Mutating an antibody Fv against a putative pre-16S rRNA nuclease

The target, a putative pre-16S rRNA nuclease from unclassified Acidobacteriota, is: MEKMRVMALDVGEKTIGIAISDDLLMTAQSRPTLRRTNFDADMRHLRRLVEENEVQEVVVGNPLHMTGREGRQSKKAAAFARRLSEMIGIRVVMWDERLTSVAAEEHLRDLGLKWRQRRKHIDQIAAMLILQNYLENRRA

The starting antibody Fv is: VH: EVQLAESGGGLVQPGGSLRLSCAASGFTFSSYIMHWVRQVTGNGLEWVSTIALMGFTYYSDSVKGRFTVSRENAKNALFLQINGLRAGDTAVYYCARNMLGEDFGFDLWGRGTLVTVSS VL: DIQMTQSPSSLSASLGDRVTITCRASQTIYSYLNWYQQKPGKAPKLLIYGASSLQIGVPSRFSGSGSGTDFTLTISSLQPEDFATYYCQQTKLPLRPTFGQGTRLEIK

Here is the predicted structure of the unmutated complex.
């Protein structure tokens, strides 16, 4: 297969933010946020995206405590990542997102979005920033 | 004892079919991603197929459309239906278990079953 | 697909020798590289995963190193039970894993 795209997920309790790379692993593009219903439905949705976009690796944001310690949200994200890998058979890795909200605000400003709309888009942008950070670090 | 055991191999004519089975024992089969790998006598290893826990399946390009992997967790069994067989499909077929975690090593293998396609 | 090329294809060595086998990937696979040992008439056995992590039950004379495109399996002191064929495997693409062609290790 020619394409080797990476998908990034910002896993929340009610939603999952989604971004997918281009096939050169240079840029991140957001996808519609998944509104969670139940685990099986969520897995089938993500598997469909993996298949349709020829995704070879998934990156899940790791919301570590500011000291680097694993908190409740980080444990939930790690559990989600492990189950996703087991259920659909793709590699899922964790990636640090401790500064994502600040970076998401700055990125939205660069895109010219209005102040109030920035809050509506922050979850969508979070996945893009996780992916962009990951792609840049794996190239270094 | 933790083991995998393949069966169902044999001699078949081109265009024929076989159903390979893999019996698992000594571990929680339903918790593991499973693979089929084949090896032509005297040659290297070739990944054939993978089945994940929700039953999602993946195939090498050389077998896609002709082979079907499945599992029956209640019976601790993995299967490979191999159709449209060609001379190039002659090989020893192994089932293999994926290790847990991120590393995708195949940490348990069966002894293999020989499939011979007469040319 | 990611091509995995092993070197040498075969070698002969004496008991107690230090043996080195290499594996090169056609593109970076980071550290997603496994090593397997296969004795005649037997199934492969996982030795090393993640380029350098020793599988449980594998003797400490086996070690793996490397990252990116170049990887090495080392046997520090060859034992009689070590003559076998050795395969590397990339799993950077776990849904399209590929193996090296193998390195046959024979006792002189």
């Amino acid at each position: 297969m020619e394409k080797m795209r990476v998908m990034a997920l910002d896993v929340g309790e009610k939603t999952i933010g989604i971004a997918i790379s281009d096939d050169l692993l240079m840029t991140a593009q957001s996808r519609p946020t998944l509104r969670r219903t139940n685990f099986d439905a969520d897995m089938r949705h993500l598997r469909r995206l993996v298949e349709e976009n020829e995704v070879q690796e998934v990156v899940v944001g790791n919301p570590l405590h500011m000291t680097g310690r694993e908190g409740r949200q980080s444990k939930k994200a790690a559990a989600f990542a492990r189950r996703l890998s087991e259920m659909i058979g793709i590699r899922v890795v964790m990636w640090d997102e401790r500064l994502t909200s600040v970076a998401a605000e700055e990125h939205l400003r660069d895109l010219g979005l209005k102040w109030r709309q920035r809050r509506k888009h922050i979850d969508q942008i979070a996945a893009m920033l996780i992916l962009q950070n990951y792609l840049e670090n794996r190239r270094a | 004892e933790v083991q995998l055991a393949e069966s169902g191999g044999g001699l078949v004519q081109p265009g024929g079919s076989l159903r390979l089975s893999c019996a698992a024992s000594g571990f929680t089969f339903s918790s593991y991603i499973m693979h089929w790998v084949r090896q032509v006598t005297g040659n290297g290893l070739e990944w054939v197929s993978t089945i994940a826990l929700m039953g999602f399946t993946y195939y090498s390009d050389s077998v896609k459309g002709r082979f079907t992997v499945s599992r029956e967790n209640a019976k601790n069994a993995l299967f490979l239906q191999i159709n449209g067989l060609r001379a190039g499909d002659t090989a020893v077929y192994y089932c293999a278990r994926n290790m847990l975690g991120e590393d995708f090593g195949f940490d348990l293998w069966g002894r293999g079953t020989l499939v011979t396609v007469s040319s | 697909d990611i091509q995995m090329t092993q070197s040498p294809s075969s070698l002969s060595a004496s008991l107690g020798d230090r043996v080195t086998i290499t594996c090169r990937a056609s593109q970076t696979i980071y550290s997603y590289l496994n090593w397997y040992q296969q004795k005649p008439g037997k199934a492969p056995k996982l030795l090393i995963y993640g380029a350098s992590s020793l599988q449980i039950g594998v003797p400490s004379r086996f070690s793996g190193s490397g990252s990116g495109t170049d990887f090495t399996l080392t046997i520090s002191s060859l034992q009689p039970e070590d003559f076998a064929t050795y395969y590397c495997q990339q799993t950077k693409l776990p849904l399209r894993p590929t193996f090296g062609q193998g390195t046959r290790l024979e006792i002189k």

The site spans two helical stretches of the target, D40 to E51 and S85 to I88, along with the G89 to R91 loop and residues near the N-terminus. Antibody residues are labelled HC (heavy chain) or LC (light chain), and all others are the target's. Numbering is sequential along each chain. Nothing here has been made or tested; all structures and binding effects are predictions.

Each design is compared with the template, the best sequence so far, which is initially the starting Fv.

Design 1 combines Y to Q at HC position 58 (CDR-H2) with F to R at HC position 104 (CDR-H3). The predicted binding outlook is strongly negative. In the template, HC Y58 hydrogen-bonds to R47 and the I88 backbone, while HC F104 lies against G89, I90 and R91. The mutant cannot be placed reliably on the target. Losing two aromatic rings and putting a positive charge near R91 are plausible causes, but their effects cannot be separated.

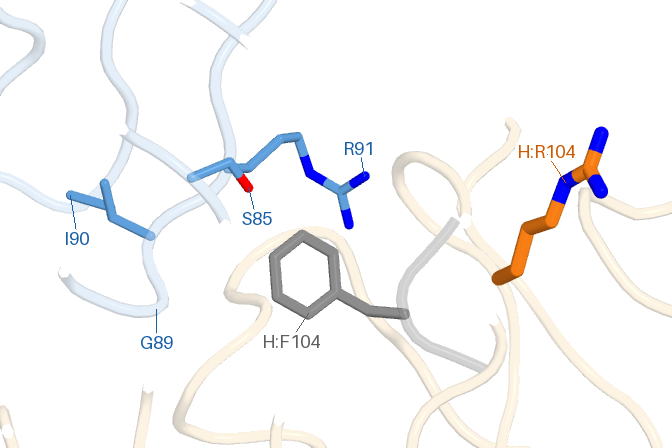
HC F104R overlaid on the template's pose near target S85, G89, I90 and R91, with the old side chain gray, the new one orange and the target's residues blue. Only one of the repeated predictions is pictured each time, with dashes for its possible hydrogen bonds; only those that persist from model to model count as bonds in the text.

Design 2 changes T to I at HC position 57 in CDR-H2. Taken on its own, this appears to disfavor binding strongly in the models. HC T57 only grazes R47, yet with isoleucine no dependable binding mode emerges. So faint a contact does not explain the loss.

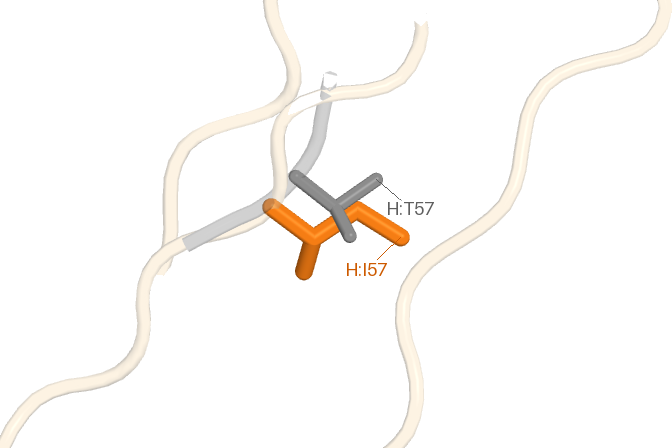
HC T57I, with no target residue close enough to draw.

Design 3 changes L to I at LC position 95 in CDR-L3. In predicted binding, the advantage goes to the template. Leucine rests against G89 and I90, whereas isoleucine only brushes Q56 and G89, and HC Y58 stops leaning on R47. Branching nearer the backbone may fit less well here, though these contacts alone do not establish the cause.

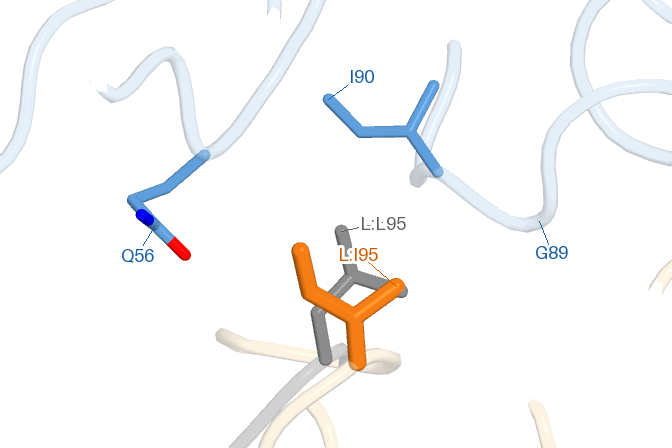
LC L95I beside target Q56, G89 and I90.

Design 4 combines L to G at HC position 53 (CDR-H2) with L to R at LC position 95. Together they are predicted to boost binding. Glycine gives up leucine's contacts with E86 and M87 but keeps the backbone hydrogen bond to E86. Arginine still lies along G89 and I90, and its length and charge add a salt bridge to E51 and a hydrogen bond to the V55 backbone.

Elsewhere, HC I33 gains contact with E86 and G89, and HC E102 with R91, while HC Y58 loses R47 and LC T91 loses one hydrogen bond to R91. Neither mutation can be credited alone, and both enter the template.

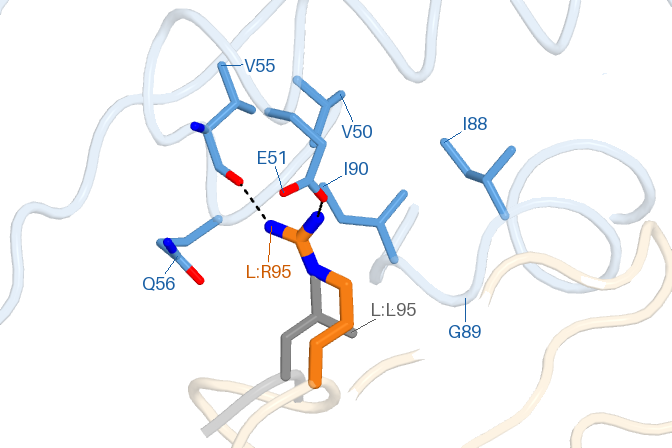
LC L95R among target E51, V55, G89 and I90.

Design 5 changes R to V at LC position 95. The computed effect on binding is neutral. Valine loses the bonds to E51 and V55 and hardly reaches G89, while LC T91 regains its hydrogen bond to R91. The salt bridge therefore seems dispensable, and reduced contact here is not always costly. The template keeps arginine.

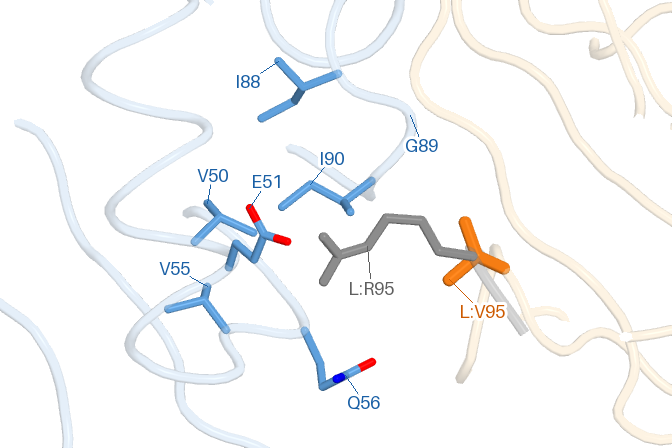
LC R95V near target E51, V55, G89 and I90.

Design 6 changes Y to R at HC position 58. The predicted binding outlook is strongly negative. Tyrosine sits against I88 and hydrogen-bonds to its backbone, but the arginine mutant finds no reliable placement. A flexible, charged chain is probably a poor substitute for a ring against this hydrophobic residue.

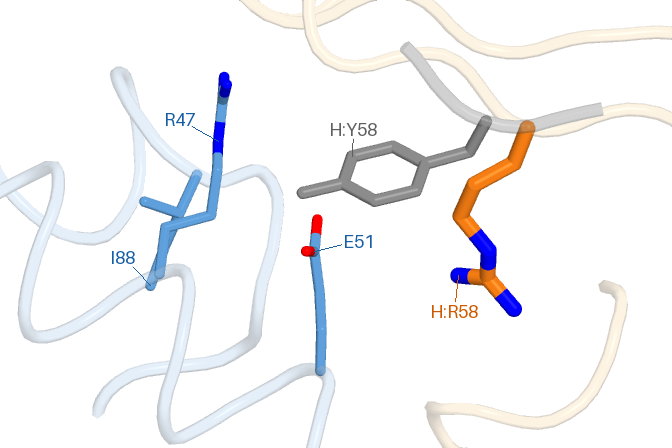
HC Y58R near target R47, E51 and I88.

Design 7 changes Y to K at HC position 58. By itself, this is also predicted to disfavor binding strongly, and the complex again becomes uncertain. Like arginine, lysine brings a positive charge near R47. Glutamine in design 1 was uncharged, so the feature common to all three is the loss of tyrosine's ring and hydroxyl at I88.

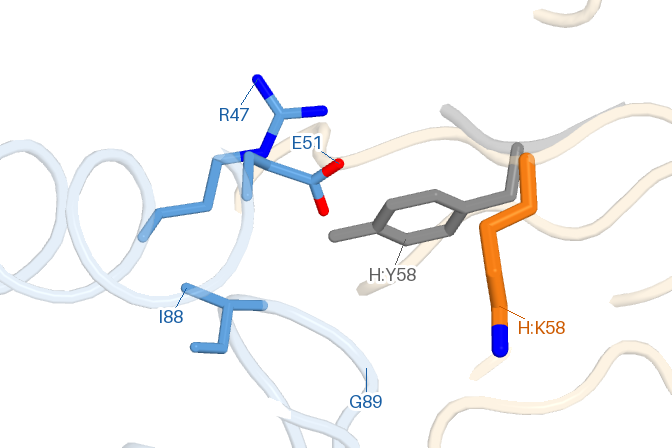
HC Y58K overlaid on the template's pose near target R47, E51, I88 and G89.

Design 8 combines M to D at HC position 54 (CDR-H2) with E to Q at HC position 102 (CDR-H3). In modelled binding, the template has a large advantage. HC M54 nestles among D40, M43, R44 and M87, and HC E102 touches R91 and bonds to it through the backbone. The mutant has no trustworthy pose. Aspartate may be unwelcome beside D40 and two methionines, or removing a negative charge near R91 may hurt.

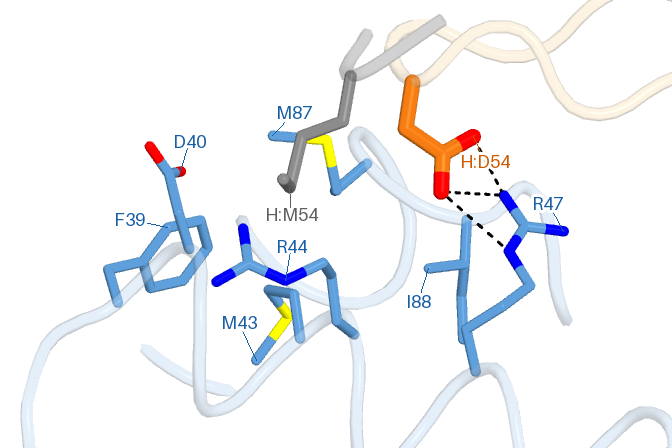
HC M54D among target D40, M43, R44 and M87.

Design 9 combines T to W at HC position 57 with T to W at LC position 91 (CDR-L3). The pair is predicted to compromise binding severely. HC T57 is marginal to the interface, while the LC T91 backbone hydrogen-bonds to R91. With two tryptophans, the Fv cannot be positioned with confidence. Their bulk may crowd the loops, but either could be responsible.

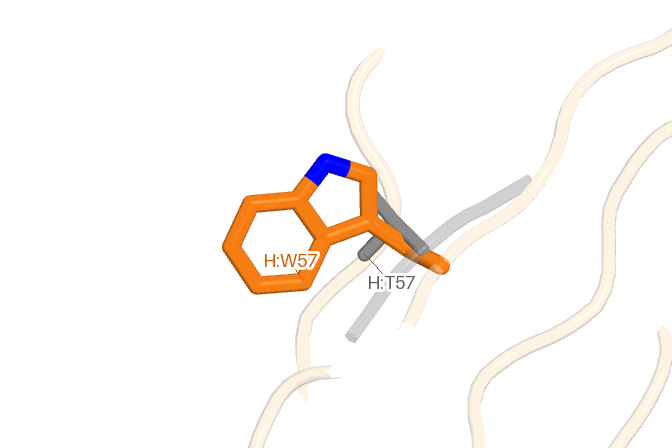
HC T57W overlaid on the template's pose, with no target residue close enough to draw.

Design 10 changes T to K at HC position 57. The expected effect on binding is neutral, and threonine stays. Lysine trades the faint touch on R47 for no lasting contact. R91 gains a hydrogen bond from LC Y32 and loses one from HC E102, and LC P94 leaves I90. Since lysine is tolerated and isoleucine is not, this position may prefer polar residues.

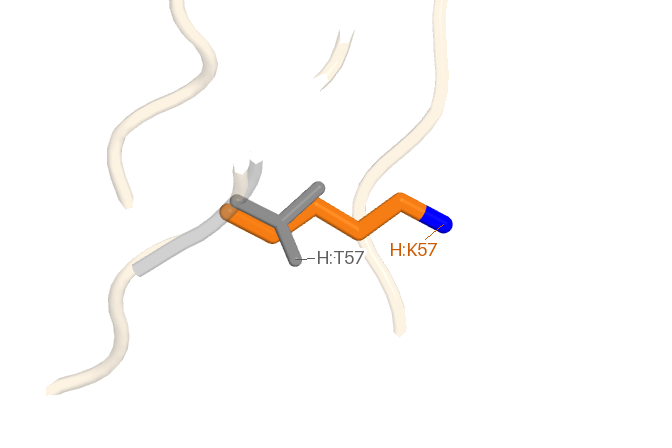
HC T57K, with no target residue close enough to draw.

Design 11 changes L to R at HC position 100 in CDR-H3. The predicted binding outlook is positive. Leucine scarcely reaches E86, whereas arginine forms a salt bridge with it. That pairing apparently outweighs the nearby positive charge of R82 and a lost contact between LC P94 and I90. HC R100 joins the template.

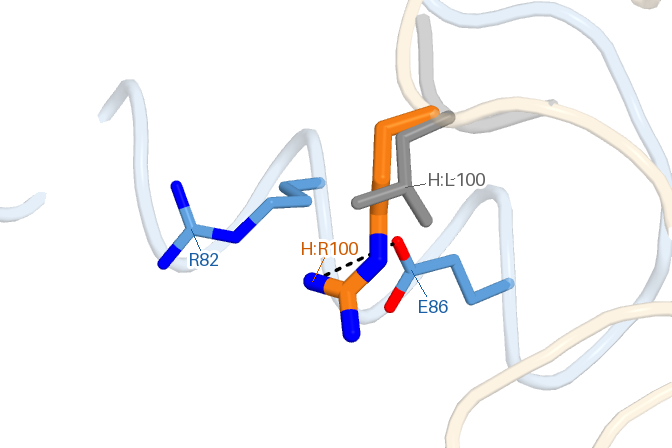
HC L100R beside target R82 and E86.

Design 12 changes A to P at HC position 52 in CDR-H2. Taken alone, it appears binding-neutral in the models. Alanine touches I88, and proline extends this to M87 and G89, but HC F104 loses I90. The changes may offset each other, and alanine stays.

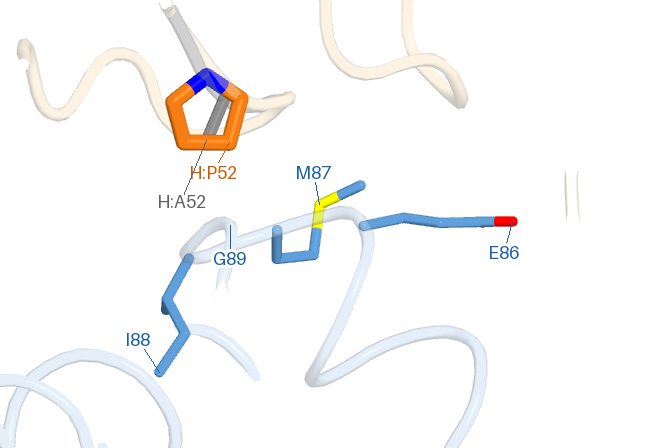
HC A52P beside target E86, M87, I88 and G89.

Design 13 changes L to V at LC position 93 in CDR-L3. Against the template, predicted binding is a tie. Leucine lies against M4 and Q56, which the shorter valine only skims, so these contacts seem to contribute little. Leucine is retained.

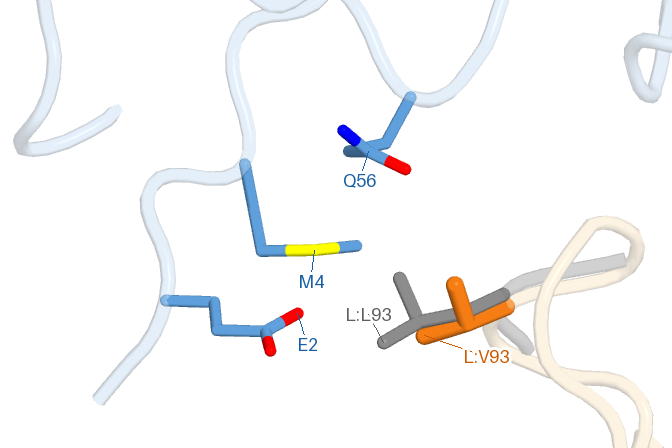
LC L93V near target E2, M4 and Q56.

Design 14 combines M to G at HC position 54 with Y to D at LC position 30 (CDR-L1). The models suggest that the pair is neutral for binding. Glycine loses all of methionine's side-chain contacts but preserves the backbone hydrogen bond to M87. Aspartate replaces tyrosine's contact and hydrogen bond with R138 by a salt bridge, and LC P94 returns to I90. A gain could be masking a loss, and neither mutation is kept.

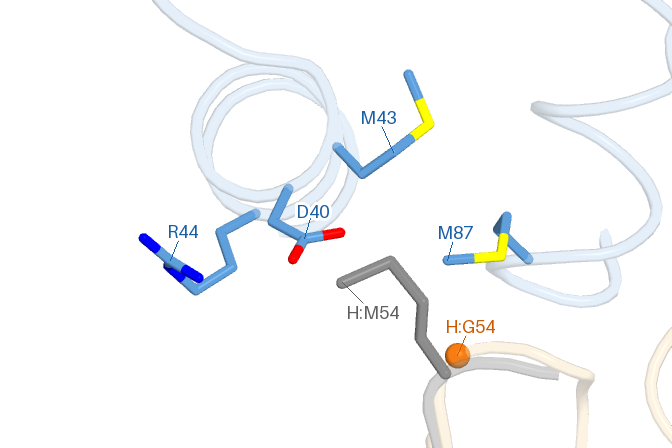
HC M54G near target D40, M43, R44 and M87.

Design 15 changes K to V at LC position 92 in CDR-L3. The predicted effect on binding is an improvement. Both residues touch M4 and hydrogen-bond to R91 through the backbone. The contact changes lie elsewhere: LC I2 meets E2, LC Q27 meets M1 and bonds to the E2 backbone, and LC P94 loses R91. A compact, uncharged side chain may suit M4 and let the target's N-terminus settle against the light chain. LC V92 joins the template.

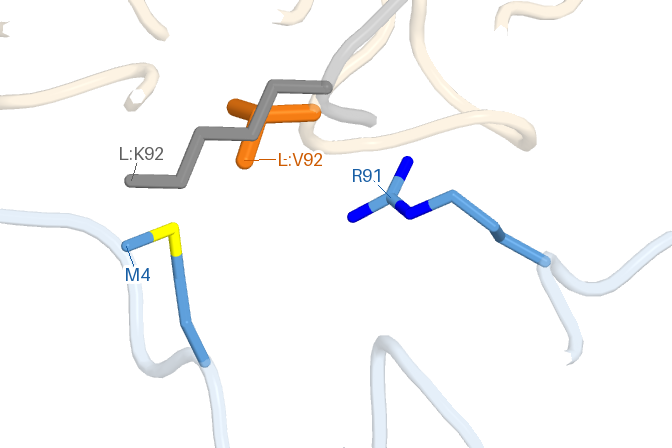
LC K92V beside target M4 and R91.

Design 16 combines S to T at HC position 31 (CDR-H1) with R to K at LC position 95. The predicted binding outlook is neutral. Serine brushes E86, and threonine adds only a faint touch on M87. Lysine keeps arginine's bonds to E51 and V55 but loses its hydrogen bond to Q56 and its contact with G89. Both mutations are conservative, and neither is carried forward.

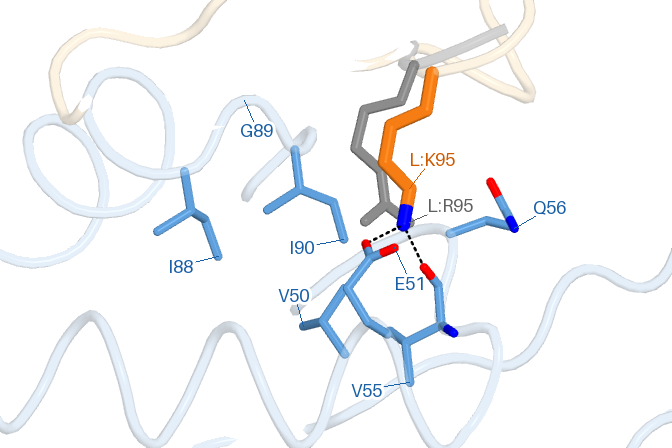
LC R95K among target E51, V55, Q56 and G89.

Design 17 changes M to L at HC position 54. On its own, it is predicted to be binding-neutral, so methionine stays. Leucine lets go of D40 and R44 but keeps M43, M87 and the backbone hydrogen bond. As with glycine, that bond survives, suggesting that it matters more than the side chain's reach.

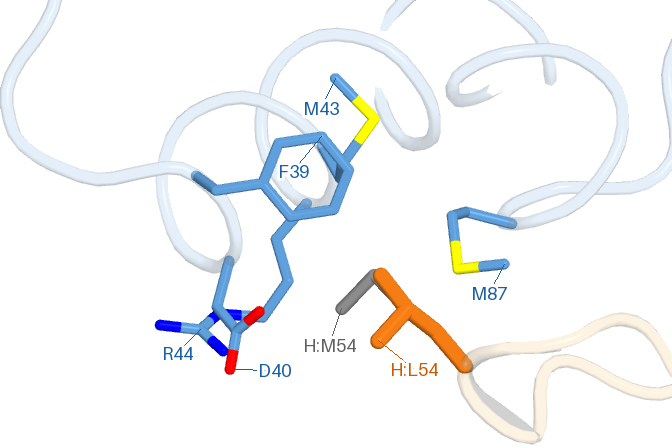
HC M54L among target D40, M43, R44 and M87.

The best overall is design 15, which carries HC L53G, HC L100R, LC K92V and LC L95R. Its modelled interface is confident, and it is predicted to bind far better than the starting Fv.

Its sequence is: VH: EVQLAESGGGLVQPGGSLRLSCAASGFTFSSYIMHWVRQVTGNGLEWVSTIAGMGFTYYSDSVKGRFTVSRENAKNALFLQINGLRAGDTAVYYCARNMRGEDFGFDLWGRGTLVTVSS VL: DIQMTQSPSSLSASLGDRVTITCRASQTIYSYLNWYQQKPGKAPKLLIYGASSLQIGVPSRFSGSGSGTDFTLTISSLQPEDFATYYCQQTVLPRRPTFGQGTRLEIK

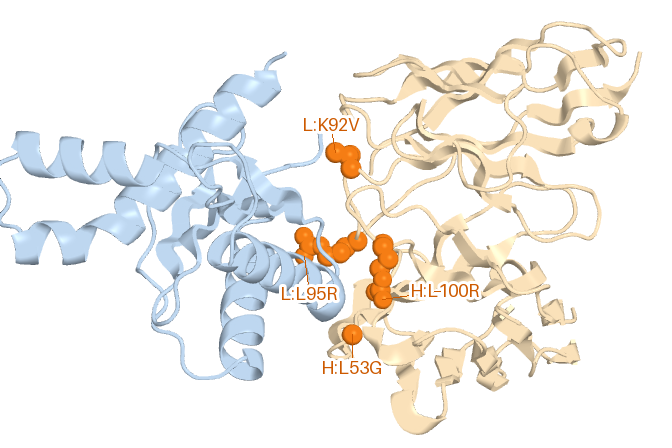
The final complex, with the target pale blue, the Fv pale orange and the side chains that differ from the start as orange spheres.

The predictions favor a binder centered on target E86 to R91. They want tyrosine at HC 58 to bond to the I88 backbone, and arginine at HC 100 to pair with E86. The favored design also keeps backbone hydrogen bonds from HC 53 and 54 to E86 and M87, and from LC 91 and 92 to R91, with aromatic HC F56 and HC F104 covering I88 and the loop after it. Beside M4, LC 92 does better with valine than lysine. LC 95 can reach E51 with a long positive side chain, although valine does about as well as arginine.

The models argue against positive residues at HC 58, isoleucine at HC 57 and, less strongly, isoleucine at LC 95. Aspartate at HC 54, glutamine at HC 58 or 102, arginine at HC 104 and tryptophan at HC 57 or LC 91 also deserve caution, though each appears only as half of an unfavorable pair.